# Fitting a minibinder to an HxlR-family regulator

How does a small protein cover a surface that is partly greasy and partly charged? On this HxlR-family DNA-binding transcriptional regulator from Devosia, nonpolar side chains lie beside lysine, arginine and glutamate, while glycines leave the backbone exposed. A binder must bury the former without stranding polar groups away from water.

Target sequence: MSKHIFKDRAAHVPEFCRPTVDVMAQFGGKWFLFVLGALQHGPRRFSELEESIEGISQRMLTLTLRSLERDGYVSRHVTPSIPPRVDYALTERGHSAMQPLTALHEWASQHTEGIVESRRRFDEGGV

Starting 65-residue minibinder: MLTKRQQVQMLAGIQWIYAVKNGDTKAARRYIRAFNDVFPGDDPDPDDDDDSLLDLYLEKLPEYA

This is the structural model for those sequences.
């Protein structure tokens, strides 16, 4: 079995470092960001999410929504009509993630041409 | 530590979020179709770490064809 004893000896390491890496890893989950992004413009029903996310299966959408709900990015709302209406929406945490996720992409897009030119100059002998 | 699979999946997801945010439905469709071509099936998180996944994803996009 693994070296669980070393976990105890690492108790002096700030705990927030480990949870932060785990949060980052979630963003790499297969459908995590697609489902999160499909909700960025307002609440959606399951069928609307399935339709908007080309290629996702019902099984994968269910599992992904459960994970997002568990971590507090998505809330599930049931209206007790006949039949019951279920909507999924971003929480405040879910909405707060949209800006940092797009900001790095926007920055990279703005600087790509300049970075490519800098590489060219460097590779030509550092002129 | 993100695996190579997680890194490419995150990249594709960010590209898709950005395209959807800006109403760029052509770009959003390109990104999710490239994603589906590289990551087929229902496995939520296979644990393989494959260095070729980035190149395979980029090959599906017009700017890298």
């Amino acid at each position: 079995m693994s070296k669980h004893i070393f976990k105890d000896r690492a108790a002096h390491v700030p705990e927030f470092c480990r949870p932060t890496v785990d949060v980052m890893a979630q963003f790499g989950g297969k459908w995590f960001l697609f489902v999160l992004g499909a909700l960025q413009h307002g609440p959606r029903r399951f069928s609307e999410l399935e339709e908007s996310i080309e290629g996702i299966s019902q099984r994968m959408l269910t599992l992904t929504l459960r994970s997002l709900e568990r971590d507090g990015y998505v809330s599930r709302h049931v209206t007790p009509s006949i039949p019951p209406r279920v909507d999924y929406a971003l929480t405040e945490r879910g909405h707060s993630a949209m800006q940092p996720l797009t900001a790095l992409h926007e920055w990279a897009s703005q600087h790509t041409e300049g970075i490519v030119e800098s590489r060219r100059r460097f590779d030509e002998g550092g002129v | 530590m993100l695996t190579k699979r997680q890194q490419v999946q995150m990249l594709a997801g960010i590209q898709w979020i950005y395209a959807v945010k800006n109403g760029d439905t052509k770009a959003a469709r390109r990104y999710i179709r490239a994603f589906n071509d590289v990551f087929p099936g229902d496995d939520p998180d296979p644990d393989d770490d494959d260095d070729s996944l980035l190149d395979l994803y980029l090959e599906k996009l017009p700017e890298y064809a």

All structures and effects on binding here are computed predictions, not measurements. Each step modifies the parent, the best design so far.

## Step 1: Phe35Gln

Binder Phe35, in helix 2, rests against target Lys30, Trp31 and Phe34. Compared with the parent, the Phe35Gln variant is predicted to bind about equally well. Glutamine gives up the tryptophan contact but hydrogen-bonds to the backbone of target Lys30, which may compensate. The parent stays.

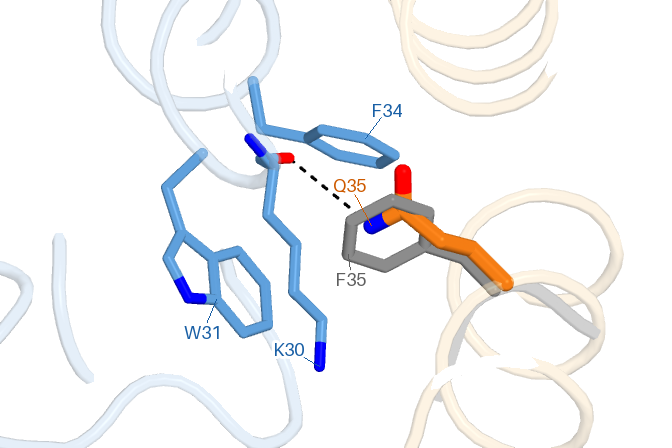
Phe35Gln beside target Lys30, Trp31 and Phe34, with the old side chain gray, the new one orange and target residues blue. Only one of the repeated predictions is pictured each time, with dashes for its possible hydrogen bonds; the description keeps to bonds found in a majority of the models.

## Step 2: Gln9Phe

In helix 1, binder Gln9 touches target Lys30 and hydrogen-bonds to the backbone of target Gly28. For Gln9Phe, predicted binding strength persists. The ring lies across target Gly28, Gly29 and Lys30, perhaps trading the hydrogen bond for packing. It is not adopted.

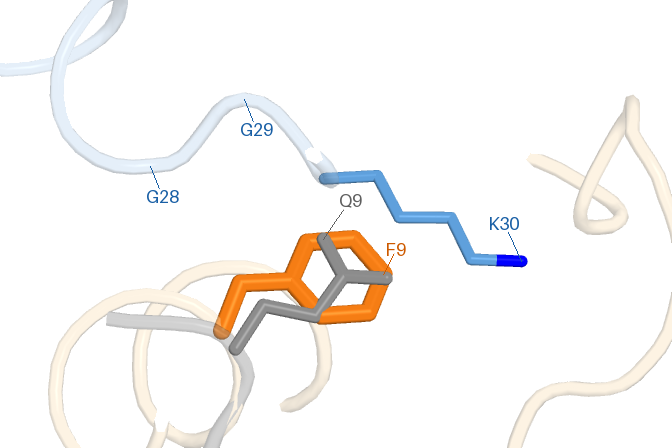
Gln9Phe with target Gly28, Gly29 and Lys30.

## Step 3: Gln9Asn, Lys21Arg and Phe35Tyr

Binder Gln9 and Phe35, both against target Lys30, change along with Lys21 of helix 1, which grazes target Gln40, His41 and Thr102. Together these replacements impair modelled binding and are dropped.

Asn9 keeps the backbone hydrogen bond, Arg21 forms one to target Thr102, and Tyr35 loses target Trp31. Binder Arg5 also approaches target Lys30, a like charge. No single cause can be separated out.

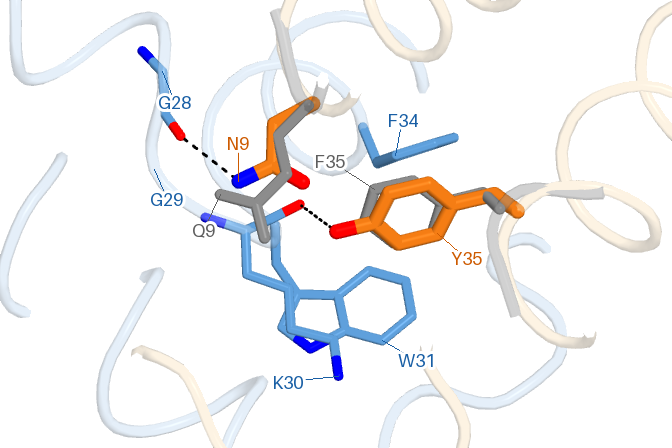
Gln9Asn and Phe35Tyr near target Gly28, Lys30, Trp31 and Phe34.

## Step 4: Tyr18Ser

Binder Tyr18, in helix 1, covers target Thr102, His105 and Glu106. Tyr18Ser is binding-neutral in the prediction. Serine only brushes target His105, suggesting that the ring contributes less than its size implies. The parent is unchanged.

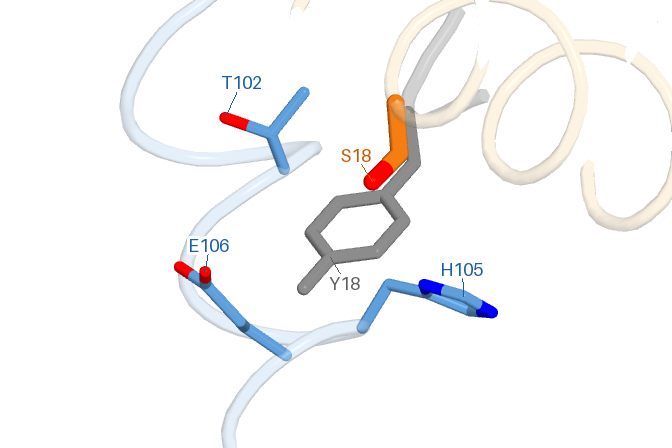
Tyr18Ser with target Thr102, His105 and Glu106.

## Step 5: Pro44Asp and Pro62Ala

Binder Pro44, in a loop, scarcely reaches target Arg59, and Pro62 in helix 3 has no lasting target contact. Set against the parent, the double variant is predicted to bind better and takes its place.

Neither new residue holds a steady contact, and hydrogen bonds from binder Gly41 and Asp42 to the target disappear. The contacts do not explain the gain, though removing prolines may relax the backbone.

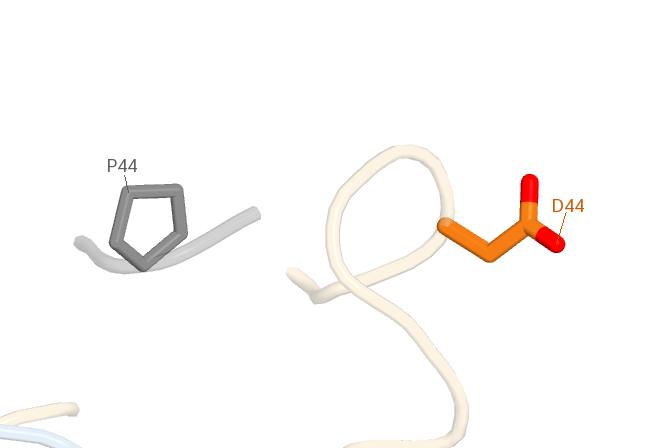
Pro44Asp, with the old binder overlaid on the new pose and no target residue near enough to draw.

## Step 6: Pro46Val

Binder Pro46 is another loop residue without a stable target partner. For Pro46Val, computed binding strength grows, making this the new parent. Valine has no partner either, but binder Val20 now meets target Gln40, binder Ile32 meets target Trp31, and binder Gly41 regains its backbone hydrogen bond with target Lys30. A less constrained loop may seat the binder better.

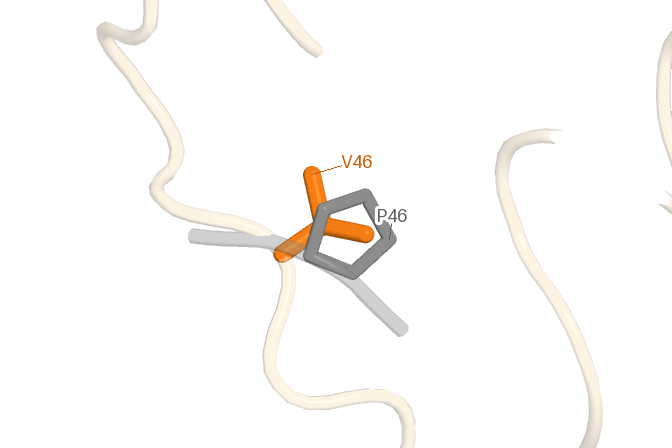
Pro46Val, with no target residue in range.

## Step 7: Asp55Pro, Leu56Arg and Leu58Arg

These three binder positions lie in helix 3, none in steady contact with the target. Introduced together, the replacements improve predicted binding and are carried forward. The new residues also stay off the interface, so contacts offer no explanation. An indirect effect of helix shape or overall charge is possible.

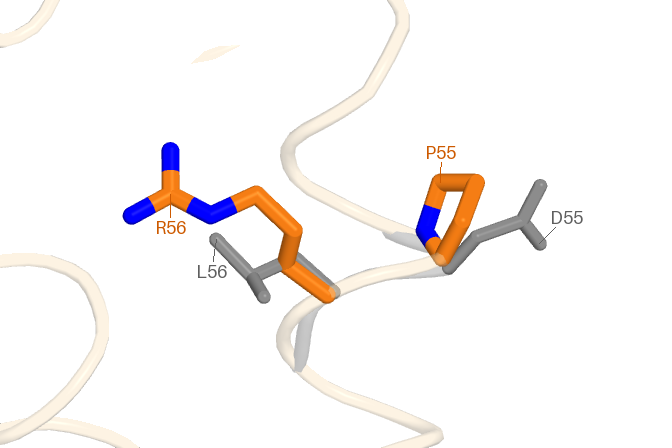
Asp55Pro and Leu56Arg, with no target residue close enough to show.

## Step 8: Phe39Tyr

Binder Phe39, in the loop after helix 2, makes a backbone hydrogen bond with target Lys30. Phe39Tyr is a large predicted loss for binding and is rejected.

That bond survives, but binder Asp42 loses a salt bridge it makes to target Arg59 in this parent. The added hydroxyl may disturb the loop, although the contacts hardly account for so great a drop.

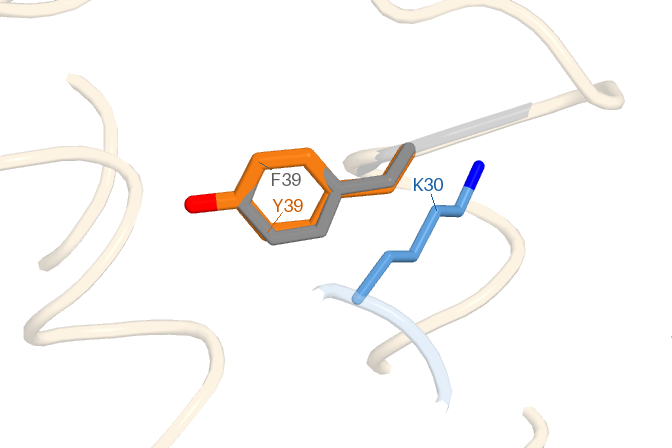
Phe39Tyr beside target Lys30.

## Step 9: Leu2Ile and Asp42Phe

Binder Leu2, near the N-terminus, touches target Ala25. Binder loop residue Asp42 hydrogen-bonds to target Ser57, pairs with target Arg59 and lies against target Met60. The double variant's modelled binding is judged worse, so the parent stands.

Ile2 loses its contact. Phe42 touches the serine and methionine but cannot reproduce aspartate's polar bonds, and binder Asp43 takes over the salt bridge. Either replacement could be responsible.

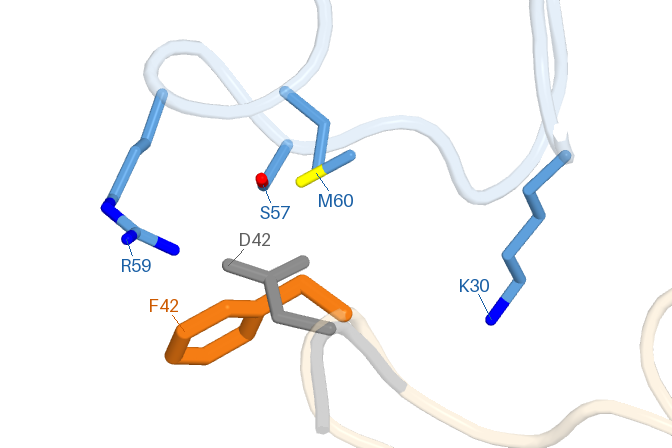
Asp42Phe among target Lys30, Ser57, Arg59 and Met60.

## Step 10: Ile17Arg

Binder Ile17, in helix 1, contacts target Leu33, Gly37 and Thr102, with a backbone hydrogen bond to target Gln40. For Ile17Arg, expected binding strength holds roughly steady. Arginine lies along target Gly37 and Met98 and adds hydrogen bonds to target Gln40 and Thr102. Its aliphatic stem and polar tip seem to suit this mixed patch. The parent keeps isoleucine.

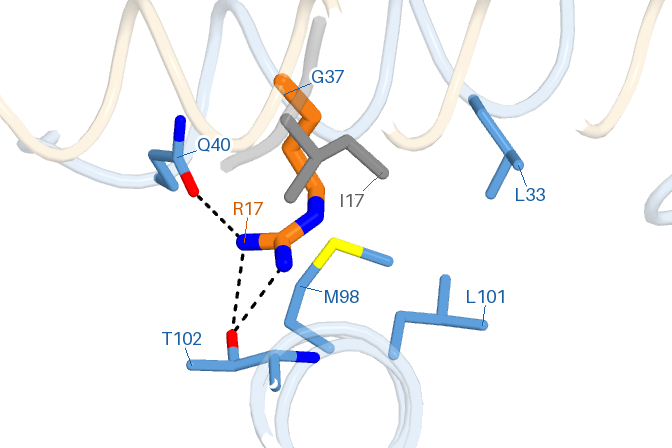
Ile17Arg with target Leu33, Gly37, Gln40, Met98 and Thr102.

## Step 11: Ile14Phe

Binder Ile14, one helical turn earlier, sits against target Leu101 and His105. In this binder, Ile14Phe impairs predicted binding and is discarded. The ring keeps target Leu101 but exchanges the histidine for target Leu33, while binder Tyr18 loses target Thr102. The extra bulk probably shifts the neighbouring packing.

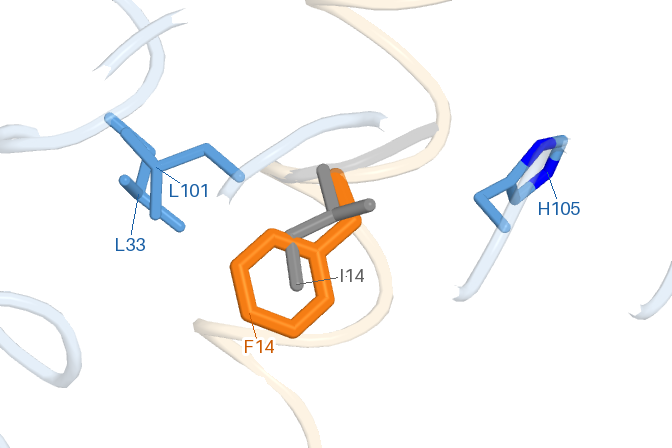
Ile14Phe with target Leu33, Leu101 and His105.

## Step 12: Ala12Leu

Binder Ala12, in helix 1, only skims target Phe34. Ala12Leu is a loss for computed binding, and alanine stays. Leucine gains no firmer contact, while binder Met10 loses target Gly28. The larger side chain may nudge the helix without burying useful surface.

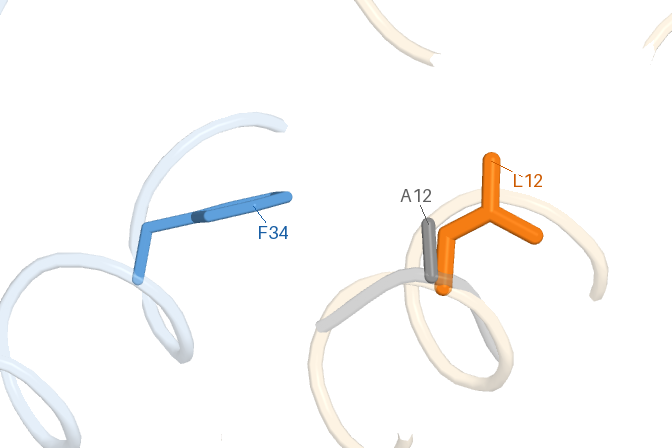
Ala12Leu near target Phe34.

## Step 13: Met10Phe, Ile17Val and Phe39Leu

Binder Met10, in helix 1, lies on target Phe27 and Gly28. It changes together with Ile17, on target Leu33, Gly37 and Thr102, and Phe39, bonded to target Lys30. Against the parent, this variant is predicted to bind worse and is set aside.

Phe10 reaches target Phe27, Leu33 and Leu101, Val17 retains only the leucine for packing, and Leu39 keeps the backbone bond. Binder Leu2 and Gln6 lose contacts, and binder Arg33 loses its salt bridge with target Glu54. This suggests a shifted fit, attributable to no one replacement.

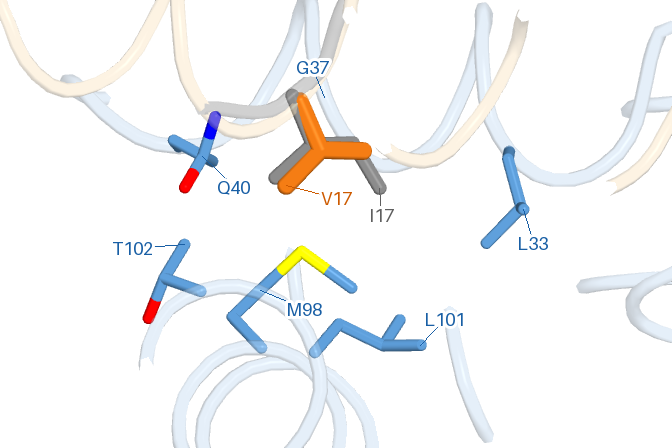
Ile17Val with target Leu33, Gly37, Gln40 and Thr102.

## Step 14: Ile17Met

Binder Ile17, against target Leu33, Gly37 and Thr102, now changes alone. With Ile17Met, modelled binding strength is essentially maintained. Methionine preserves these contacts and adds target Met98, so the position appears to accept long, flexible chains. The parent remains.

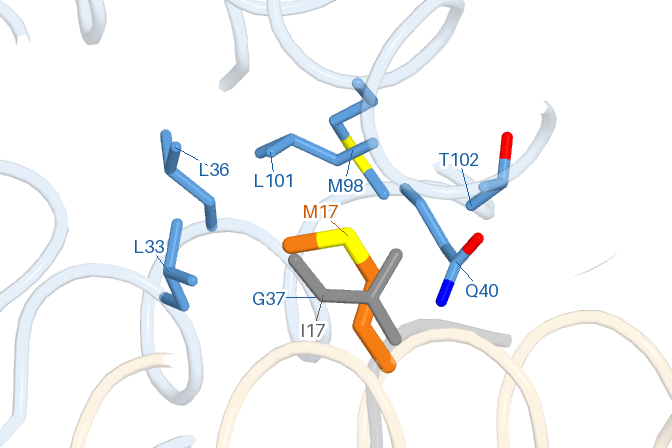
Ile17Met with target Leu33, Gly37, Met98 and Thr102.

## Step 15: Phe35Tyr

Binder Phe35 still rests on target Lys30, Trp31 and Phe34. Introduced alone, Phe35Tyr has no appreciable effect on predicted binding and is not kept. Tyrosine retains all these partners and hydrogen-bonds to the lysine's backbone. Like glutamine, it may simply exchange a bond to water for one to the target.

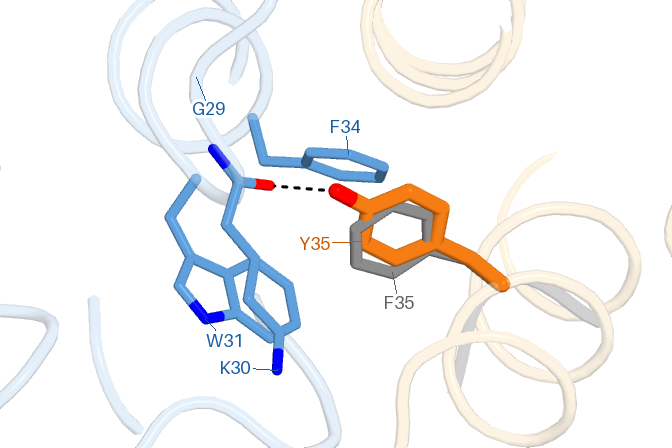
Phe35Tyr with target Gly29, Lys30, Trp31 and Phe34.

## Step 16: Asp49Asn, Asp51Pro and Glu59Arg

The binder's loop residues Asp49 and Asp51, and its Glu59 in helix 3, lack lasting target contacts. The combination is computed to be binding-neutral, leaving the parent in place. The new residues find no partners either, which suggests that added positive charge is not sufficient for a gain.

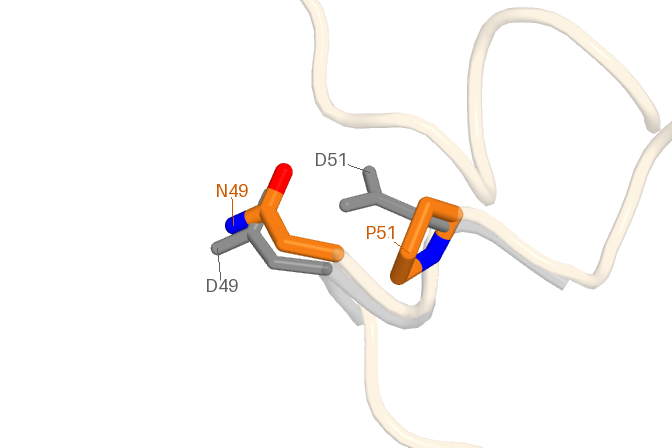
Asp49Asn and Asp51Pro, with no target residue near enough to draw.

## The resulting design

The best design is the parent from step 7, carrying Pro44Asp, Pro46Val, Asp55Pro, Leu56Arg, Leu58Arg and Pro62Ala. It is predicted to bind far better than the start. In its confidently modelled interface, binder Asp44 forms a salt bridge with target Lys30 that was absent when the aspartate first appeared.

Final sequence: MLTKRQQVQMLAGIQWIYAVKNGDTKAARRYIRAFNDVFPGDDDDVDDDDDSLLPRYREKLAEYA

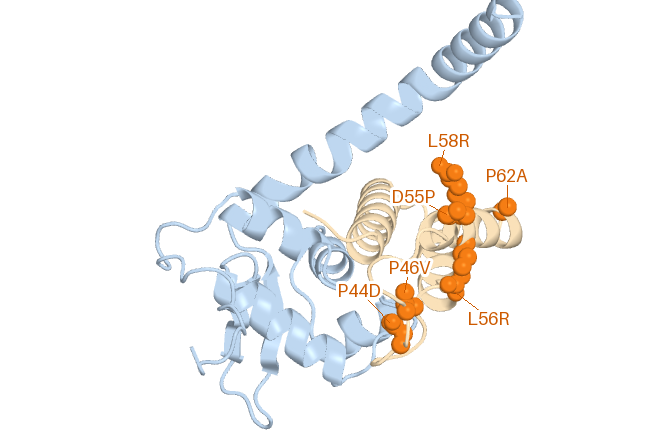
The final complex, target pale blue and binder pale orange, with side chains that differ from the start as orange spheres.

## What this target wants

The predictions favor a nonpolar centre. Binder Met10, Ile14 and Ile17 cover target Phe27, Leu101 and Leu33, while binder Trp16, Ile32 and Phe35 surround target Phe34. Complementary charges border it, with binder Arg33, Asp42 and Asp44 meeting target Glu54, Arg59 and Lys30 respectively. The roles of binder positions 16, 32 and 33 rest on modelled contacts alone.

In the binder, the predictions favor isoleucine over phenylalanine at 14, a small residue at 12 and, most strongly, phenylalanine over tyrosine at 39. They tolerate long chains at 17 and either polar or aromatic ones at 9, 18 and 35. Avoid extra bulk at 12 and 14 and a hydroxyl at 39, and be cautious about removing the acid at 42. Every predicted gain comes from outside the centre, in the long loop and helix 3, so the predictions favor preserving the central packing while adjusting the scaffold around it.